# Designing a minibinder against a marine sediment metallopeptidase domain

A tryptophan on one of the target's helices is the landmark of this site, with isoleucines, leucines and a loop phenylalanine also lining the surface. The target is a metallopeptidase domain-containing protein from a marine sediment metagenome, and the binder has 76 residues. All structures and binding effects here are a prediction model's estimates, not measurements.

Target sequence: MKTIKIGCIDYAVDIVALLEDDERNEIFGQVAYDESKIRILDRLAPQAKIATLWHEVIHAILIEAGFTGDHDEHMVSAIAHGISAVLKNNPKIEIDANNQ

Starting binder: SDEDDYDFPITITRSEEDGKTIYRLRIVDENGEEIVDATLTIDPDGSRELTASQSDEKAEMLKAIAERILRILAAR

Predicted starting complex, target first:
């Protein structure tokens, strides 16, 4: 089982065939804080799985930092896509400030 | 295409200097203005220093995100 450490907590990452919210709508990802688990929908393409994973990781980060109100989903999604693109395609090491 | 489909301009770098490992994460807005600039420095003995700066009222949340992302990447 793959895990991601967020603060002191190791979140288990499960790839699942079926993932729904409480109203039975399909969702791409879920963070279950009480189980220390992140679930990702299996039918997503690999890049979409990575972006969805970071999306849920950002929600977990915010909760750990004490931001327990509504999270701006647009901002979370934009950051998640930005991170996943950078890590997938070529972390921007060549624009590294210490190589200045 | 809408705003969710565009690349978000985030720069993440890792560097080595004088035995220190330096992770830097910068978030910019749609105008190229810096919103967050965060740096995690790891000394040769493993001690860590995290610094971060922010530019506007939403930046406290973005700064918290940046700080934690750096810690996740450094633990890697």

Mutations are always in the binder. Each variant is made from, and compared with, the baseline: the best design so far.

## Variant 1

What does I69V do in the binder's helix?

Prediction: The modelled interface improves. Val69 keeps the contacts that isoleucine makes with target Trp54 and Ile83, while binder Ile12 gains target Ile93 and binder Ile72 gains target Ile95. The smaller side chain may let its neighbours settle closer. I69V enters the baseline.

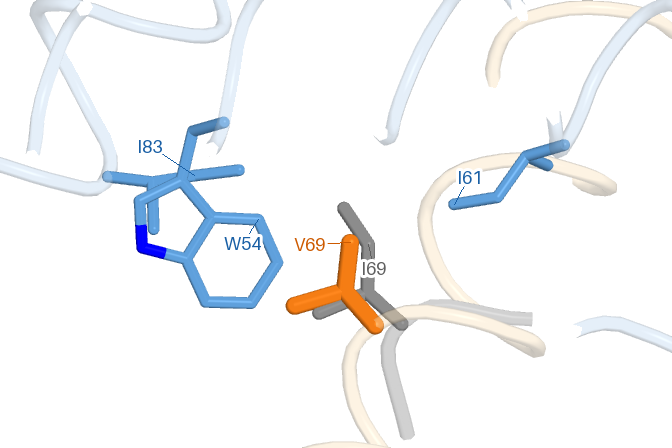
I69V beside target Trp54, Ile61 and Ile83, with the old side chain gray, the new one orange and target residues blue. The close-ups each come from a single predicted structure, whose polar contacts are dashed; the text counts only contacts that most of the models share.

## Variant 2

How does the helix respond to M61W+L73E?

Prediction: This variant scores below the baseline. Trp61 keeps methionine's contacts with target Leu62 and Phe67 and adds His71, Asp72 and Met75. However, Leu73 lies against target Trp54, Leu87 and Ile95, whereas Glu73 only grazes Leu87. A charge probably suits that hydrophobic patch poorly, though either mutation could be responsible. Neither is kept.

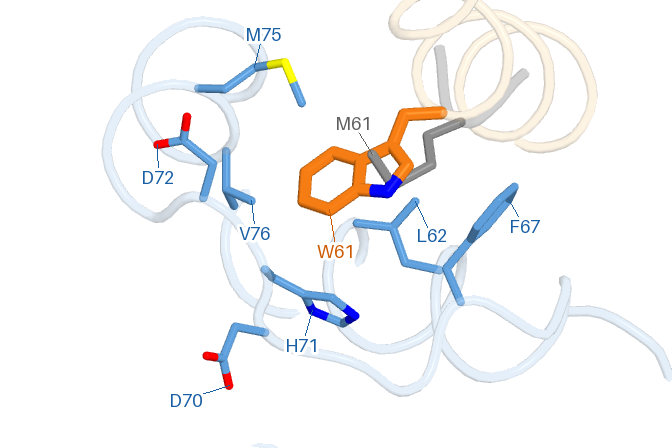
M61W with target Leu62, Phe67, His71, Asp72 and Met75.

## Variant 3

What follows from D5Y, in a loop near the binder's N-terminus?

Prediction: The variant scores about level with the baseline. Asp5 only brushes target His74, and Tyr5 finds no lasting partner, so the position seems to contribute little. Asp5 stays.

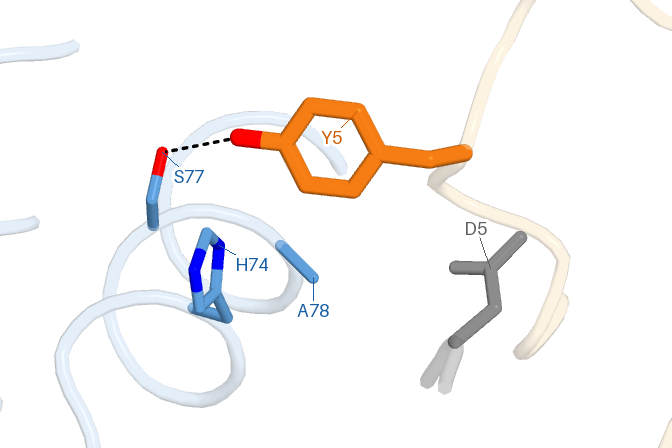
D5Y near target His74, Ser77 and Ala78, with the old binder laid onto the new pose.

## Variant 4

What about D5T+I10Y, in that loop and the first strand?

Prediction: The modelled interface deteriorates sharply, and the binder cannot be placed reliably. In the baseline, Asp5 is peripheral, but Ile10 rests on target Ile79 and Gly82. Glycine lets a partner come close to the helix backbone, where tyrosine may not fit, although this pair cannot settle the cause. Both mutations are dropped.

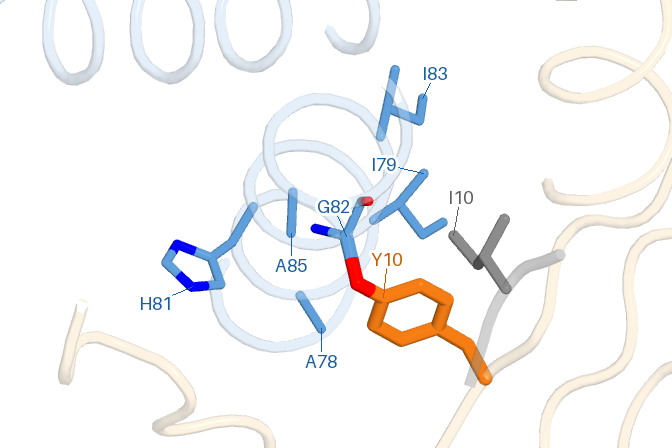
I10Y with target Ala78, Ile79, Gly82 and Ile83.

## Variant 5

What is the effect of I65T in the helix?

Prediction: The binder is predicted to bind far more weakly, with no dependable docking arrangement. Ile65 nestles against target Ile58, Leu62 and Ile79. Threonine is also branched, but it is shorter and brings a hydroxyl, which these hydrocarbon side chains cannot hydrogen-bond with. That mismatch is the likely cause. Ile65 stays.

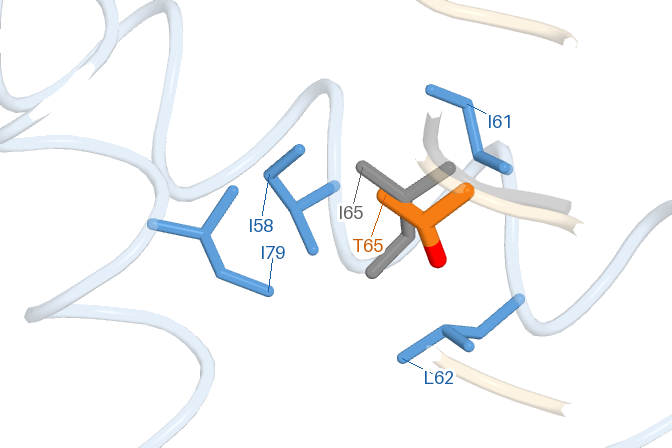
I65T among target Ile58, Ile61, Leu62 and Ile79.

## Variant 6

How does D7N+M61E compare?

Prediction: It scores above the baseline. Loop position 7 has no stable target contact before or after. Glu61 retains target Leu62 and Phe67 and adds Met75, perhaps packing with its methylene groups while its charge stays exposed. Binder Arg68 gains a salt bridge to target Glu64, while binder Ile65 loses target Ile79, and binder Ile72 and Leu73 lose target Ile95. These mixed changes single out neither mutation, and both are carried forward.

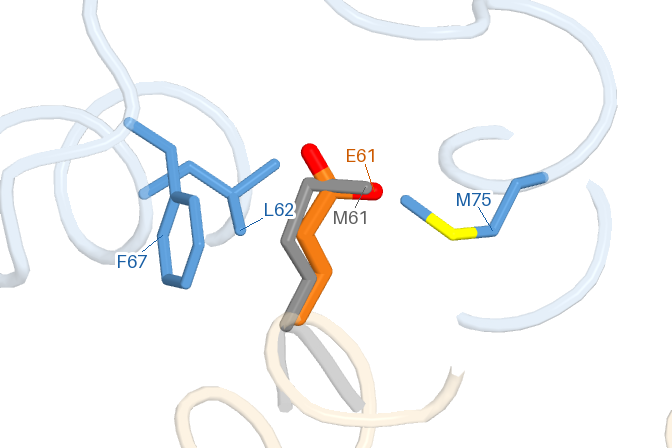
M61E with target Leu62, Phe67 and Met75.

## Variant 7

What does I10Y do on its own?

Prediction: The predicted effect is strongly negative, and the complex again has no trustworthy arrangement. Replacing Ile10 is therefore enough to do the damage. A large ring with a polar tip presumably fits badly over target Ile79 and Gly82. Ile10 is retained.

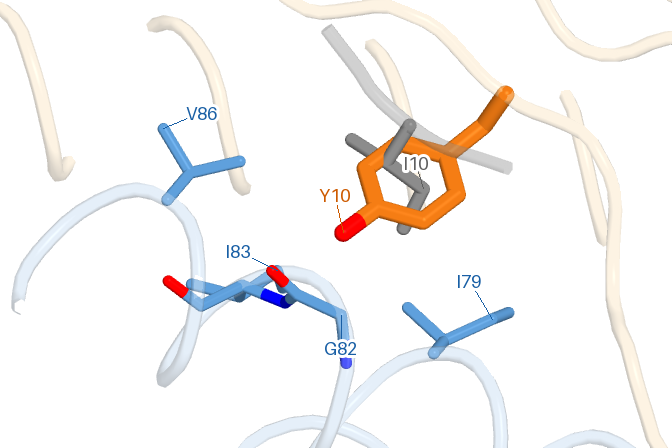
I10Y with target Ile79, Gly82, Ile83 and Val86.

## Variant 8

How does E61W+V69L fare in the helix?

Prediction: The pair is predicted to diminish binding greatly. Trp61 adds target His71 and Asp72 to glutamate's partners, and Leu69 adds target Ile61 to valine's Trp54 and Ile83. Binder Ile65 regains target Ile79, but binder Glu60 loses target Phe67. The added bulk may shift the helix, though the contacts do not explain so large a drop. Neither mutation is adopted.

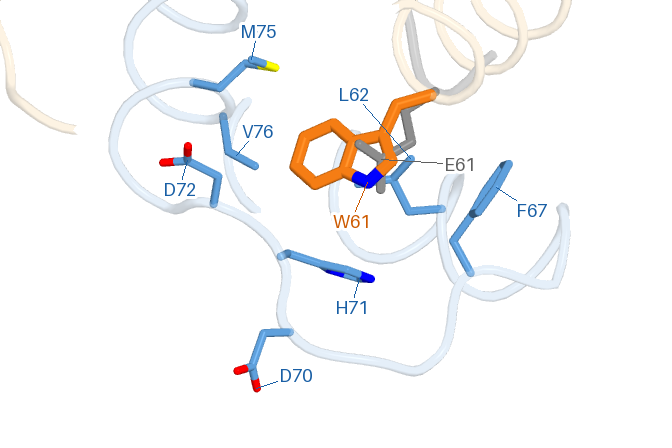
E61W with target Leu62, Phe67, His71, Asp72 and Met75.

## Variant 9

What happens with L73F, near the end of the helix?

Prediction: The variant falls far below the baseline, and its position on the target becomes uncertain. Leu73 sits against target Trp54 and Leu87. Phenylalanine is hydrophobic too, so the likely problem is the size and shape of its rigid ring. Leu73 remains.

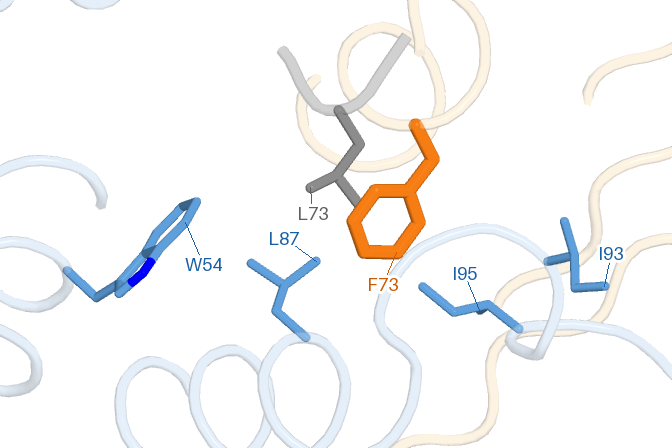
L73F with target Trp54, Leu87, Ile93 and Ile95.

## Variant 10

What comes of R14Y+I72V, in the first strand and the helix?

Prediction: The modelled interface deteriorates severely, leaving no credible placement. In the baseline, Arg14 leans on target Ile93, and Ile72 touches target Ile4 and Trp54. Valine may fall short of those partners, or tyrosine may crowd the strand's contact; the two effects cannot be separated. Both are discarded.

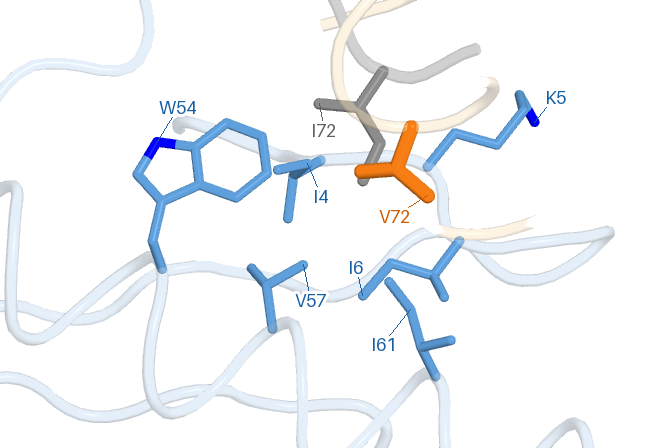
I72V with target Ile4, Ile6, Trp54 and Val57.

## Variant 11

What is the result of E61D+I65T, one helical turn apart?

Prediction: The design is predicted to bind much more weakly, without a reliable bound arrangement. Aspartate has less hydrocarbon than Glu61 to offer target Leu62, Phe67 and Met75, and threonine puts a hydroxyl where Ile65 meets target Ile58 and Leu62. Since I65T alone does comparable harm, little can be concluded about Asp61. The baseline stands.

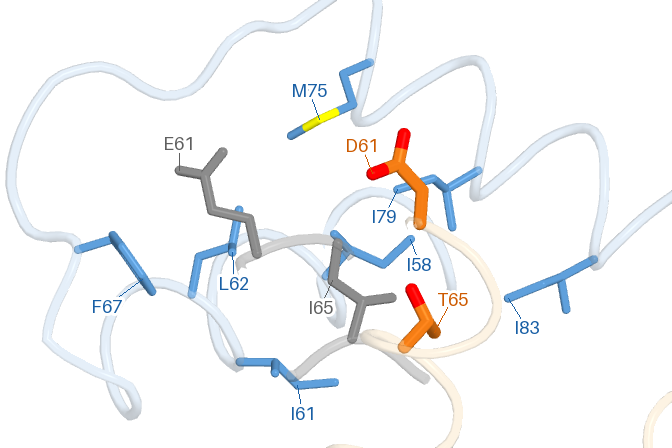
I65T and E61D with target Ile58, Leu62, Phe67 and Met75.

## Variant 12

Where does P9D+R68A, in the first strand and the helix, leave the design?

Prediction: The predicted effect is positive. Ala68 still touches target Ile61 but gives up arginine's salt bridge to target Glu64, so that bridge appears dispensable. Neither residue at position 9 holds a target contact. The contacts do not account for the gain, although alanine favors helices and removing proline could regularize the strand. Both mutations join the baseline.

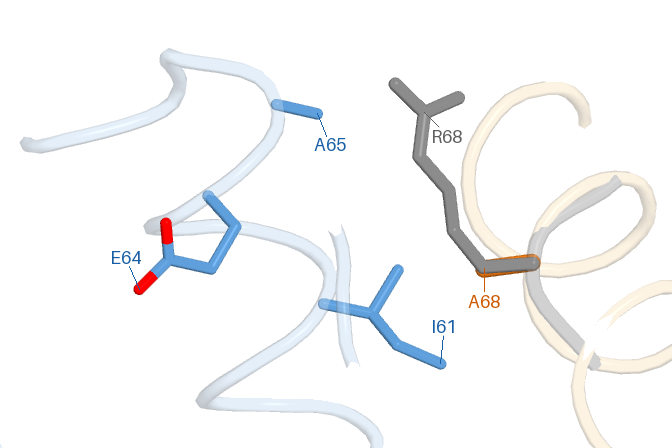
R68A with target Ile61, Glu64 and Ala65.

## Variant 13

What does Y6H+L73A do at opposite ends of the binder?

Prediction: The variant scores far below the baseline. In the loop, His6 packs against target His74 just as tyrosine does. Leu73 touches target Leu87, but Ala73 has no persistent contact. Alanine may leave that hydrophobic patch uncovered, though histidine could share the blame. Neither is kept.

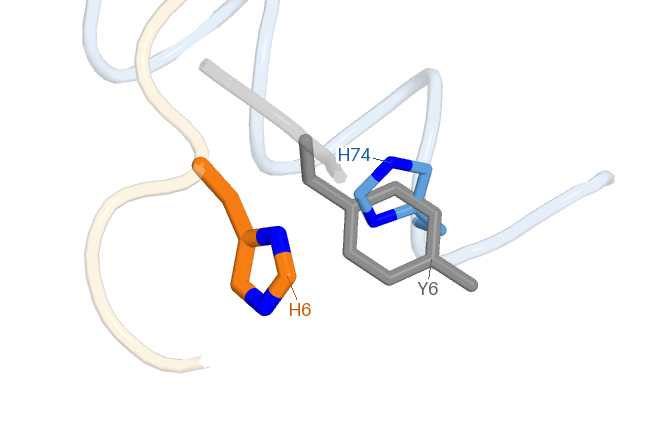
Y6H beside target His74, with the old binder laid onto the new pose.

## Variant 14

How about L25M+R76Q, in the second strand and at the C-terminus?

Prediction: The pair is predicted to boost binding. Leu25 has no steady partner, whereas Met25 reaches target Ile83, which binder Ile12 now also touches. Arg76 rests on target Gln100, while Gln76 merely skims target Glu94. Methionine's longer, flexible chain plausibly fills a hydrophobic gap, but it is not tested alone. Both mutations are carried forward.

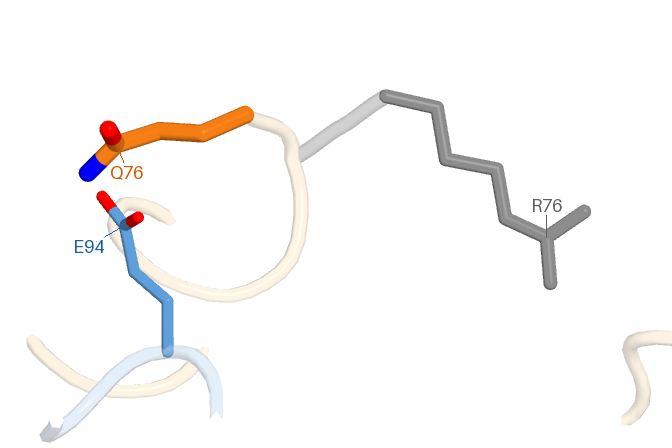
R76Q near target Glu94, with the old binder laid onto the new pose.

## Variant 15

What follows from F8I+A64R, in the N-terminal loop and the helix?

Prediction: The modelled interface deteriorates. Ile8 keeps phenylalanine's partners, target Ala78 and Ile79. Ala64 lightly touches target Ile61, Ala65 and Phe67, while Arg64 presses on Phe67. Binder Ile65 gains target Ile79, but binder Ile27 loses it and binder Glu60 loses target Phe67. Arginine may displace its neighbour, or isoleucine may cover less surface than the ring. Both are dropped.

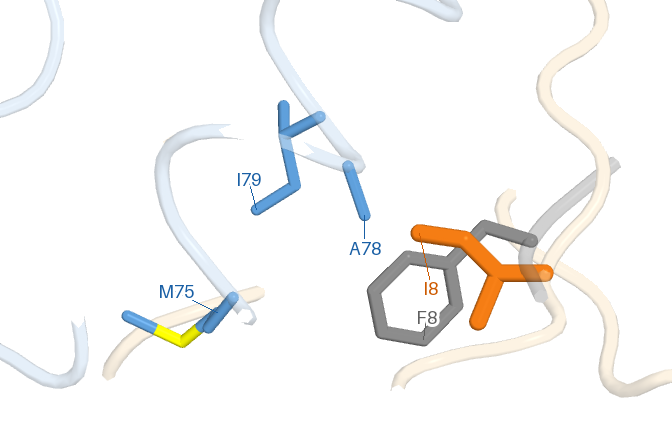
F8I with target Met75, Ala78 and Ile79.

## Variant 16

What is the effect of E16I+L73V, in the first strand and the helix?

Prediction: Predicted binding is essentially unchanged. Position 16 makes no lasting target contact either way. Leu73 lies on target Trp54 in this baseline, while Val73 only brushes target Ile93. A somewhat smaller aliphatic residue seems tolerated, at least in this pairing, though the contacts do not show why. The baseline is retained.

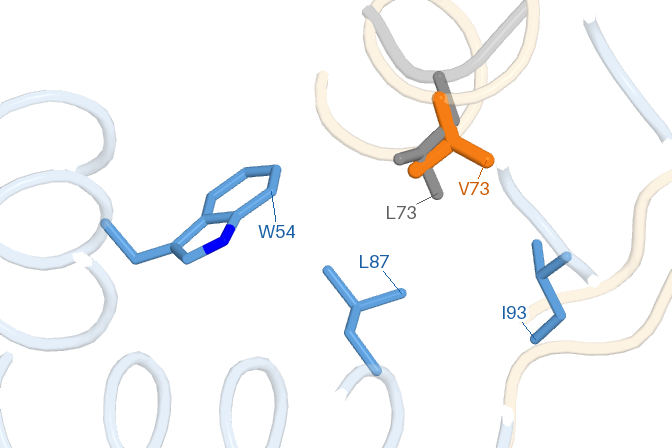
L73V with target Trp54, Leu87 and Ile93.

## The best design

Variant 14 is the best overall. It carries D7N+P9D+L25M+M61E+R68A+I69V+R76Q, scores far above the starting binder and has a confidently modelled interface.

Final sequence: SDEDDYNFDITITRSEEDGKTIYRMRIVDENGEEIVDATLTIDPDGSRELTASQSDEKAEELKAIAEAVLRILAAQ

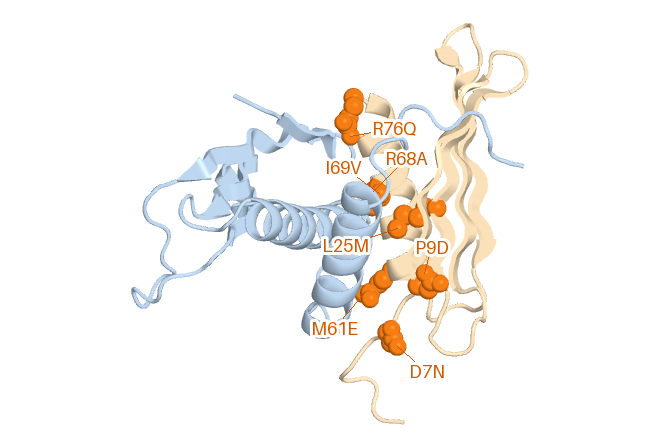
The whole final complex, with the target pale blue, the binder pale orange and side chains that differ from the start as orange spheres.

## What this target wants

The predictions favor a broad hydrophobic face of carefully sized side chains. On the binder's helix, Ile65 covers target Ile58 and Leu62, while Val69, Ile72 and Leu73 gather around target Trp54. Position 65 appears to need a nonpolar side chain, valine beats isoleucine at 69, and leucine or possibly valine suits 73. Nearby, Glu61 lies along target Leu62, Phe67 and Met75, and alanine suffices at 68.

On the binder's strands, Ile10, Ile12, Met25 and Ile27 supply nonpolar cover across target Ile79, Gly82, Ile83 and Val86. In the loop, binder Phe8 rests on target Ala78 and Ile79, and binder Tyr6 hydrogen-bonds to target Asp72.

The clearest things to avoid are tyrosine at binder position 10, threonine at 65 and phenylalanine at 73. Tryptophan at 61 and glutamate or alanine at 73 are also suspect, though tested only in pairs. Extra contacts alone do not ensure tighter predicted binding; the models seem to favor a close fit without crowding.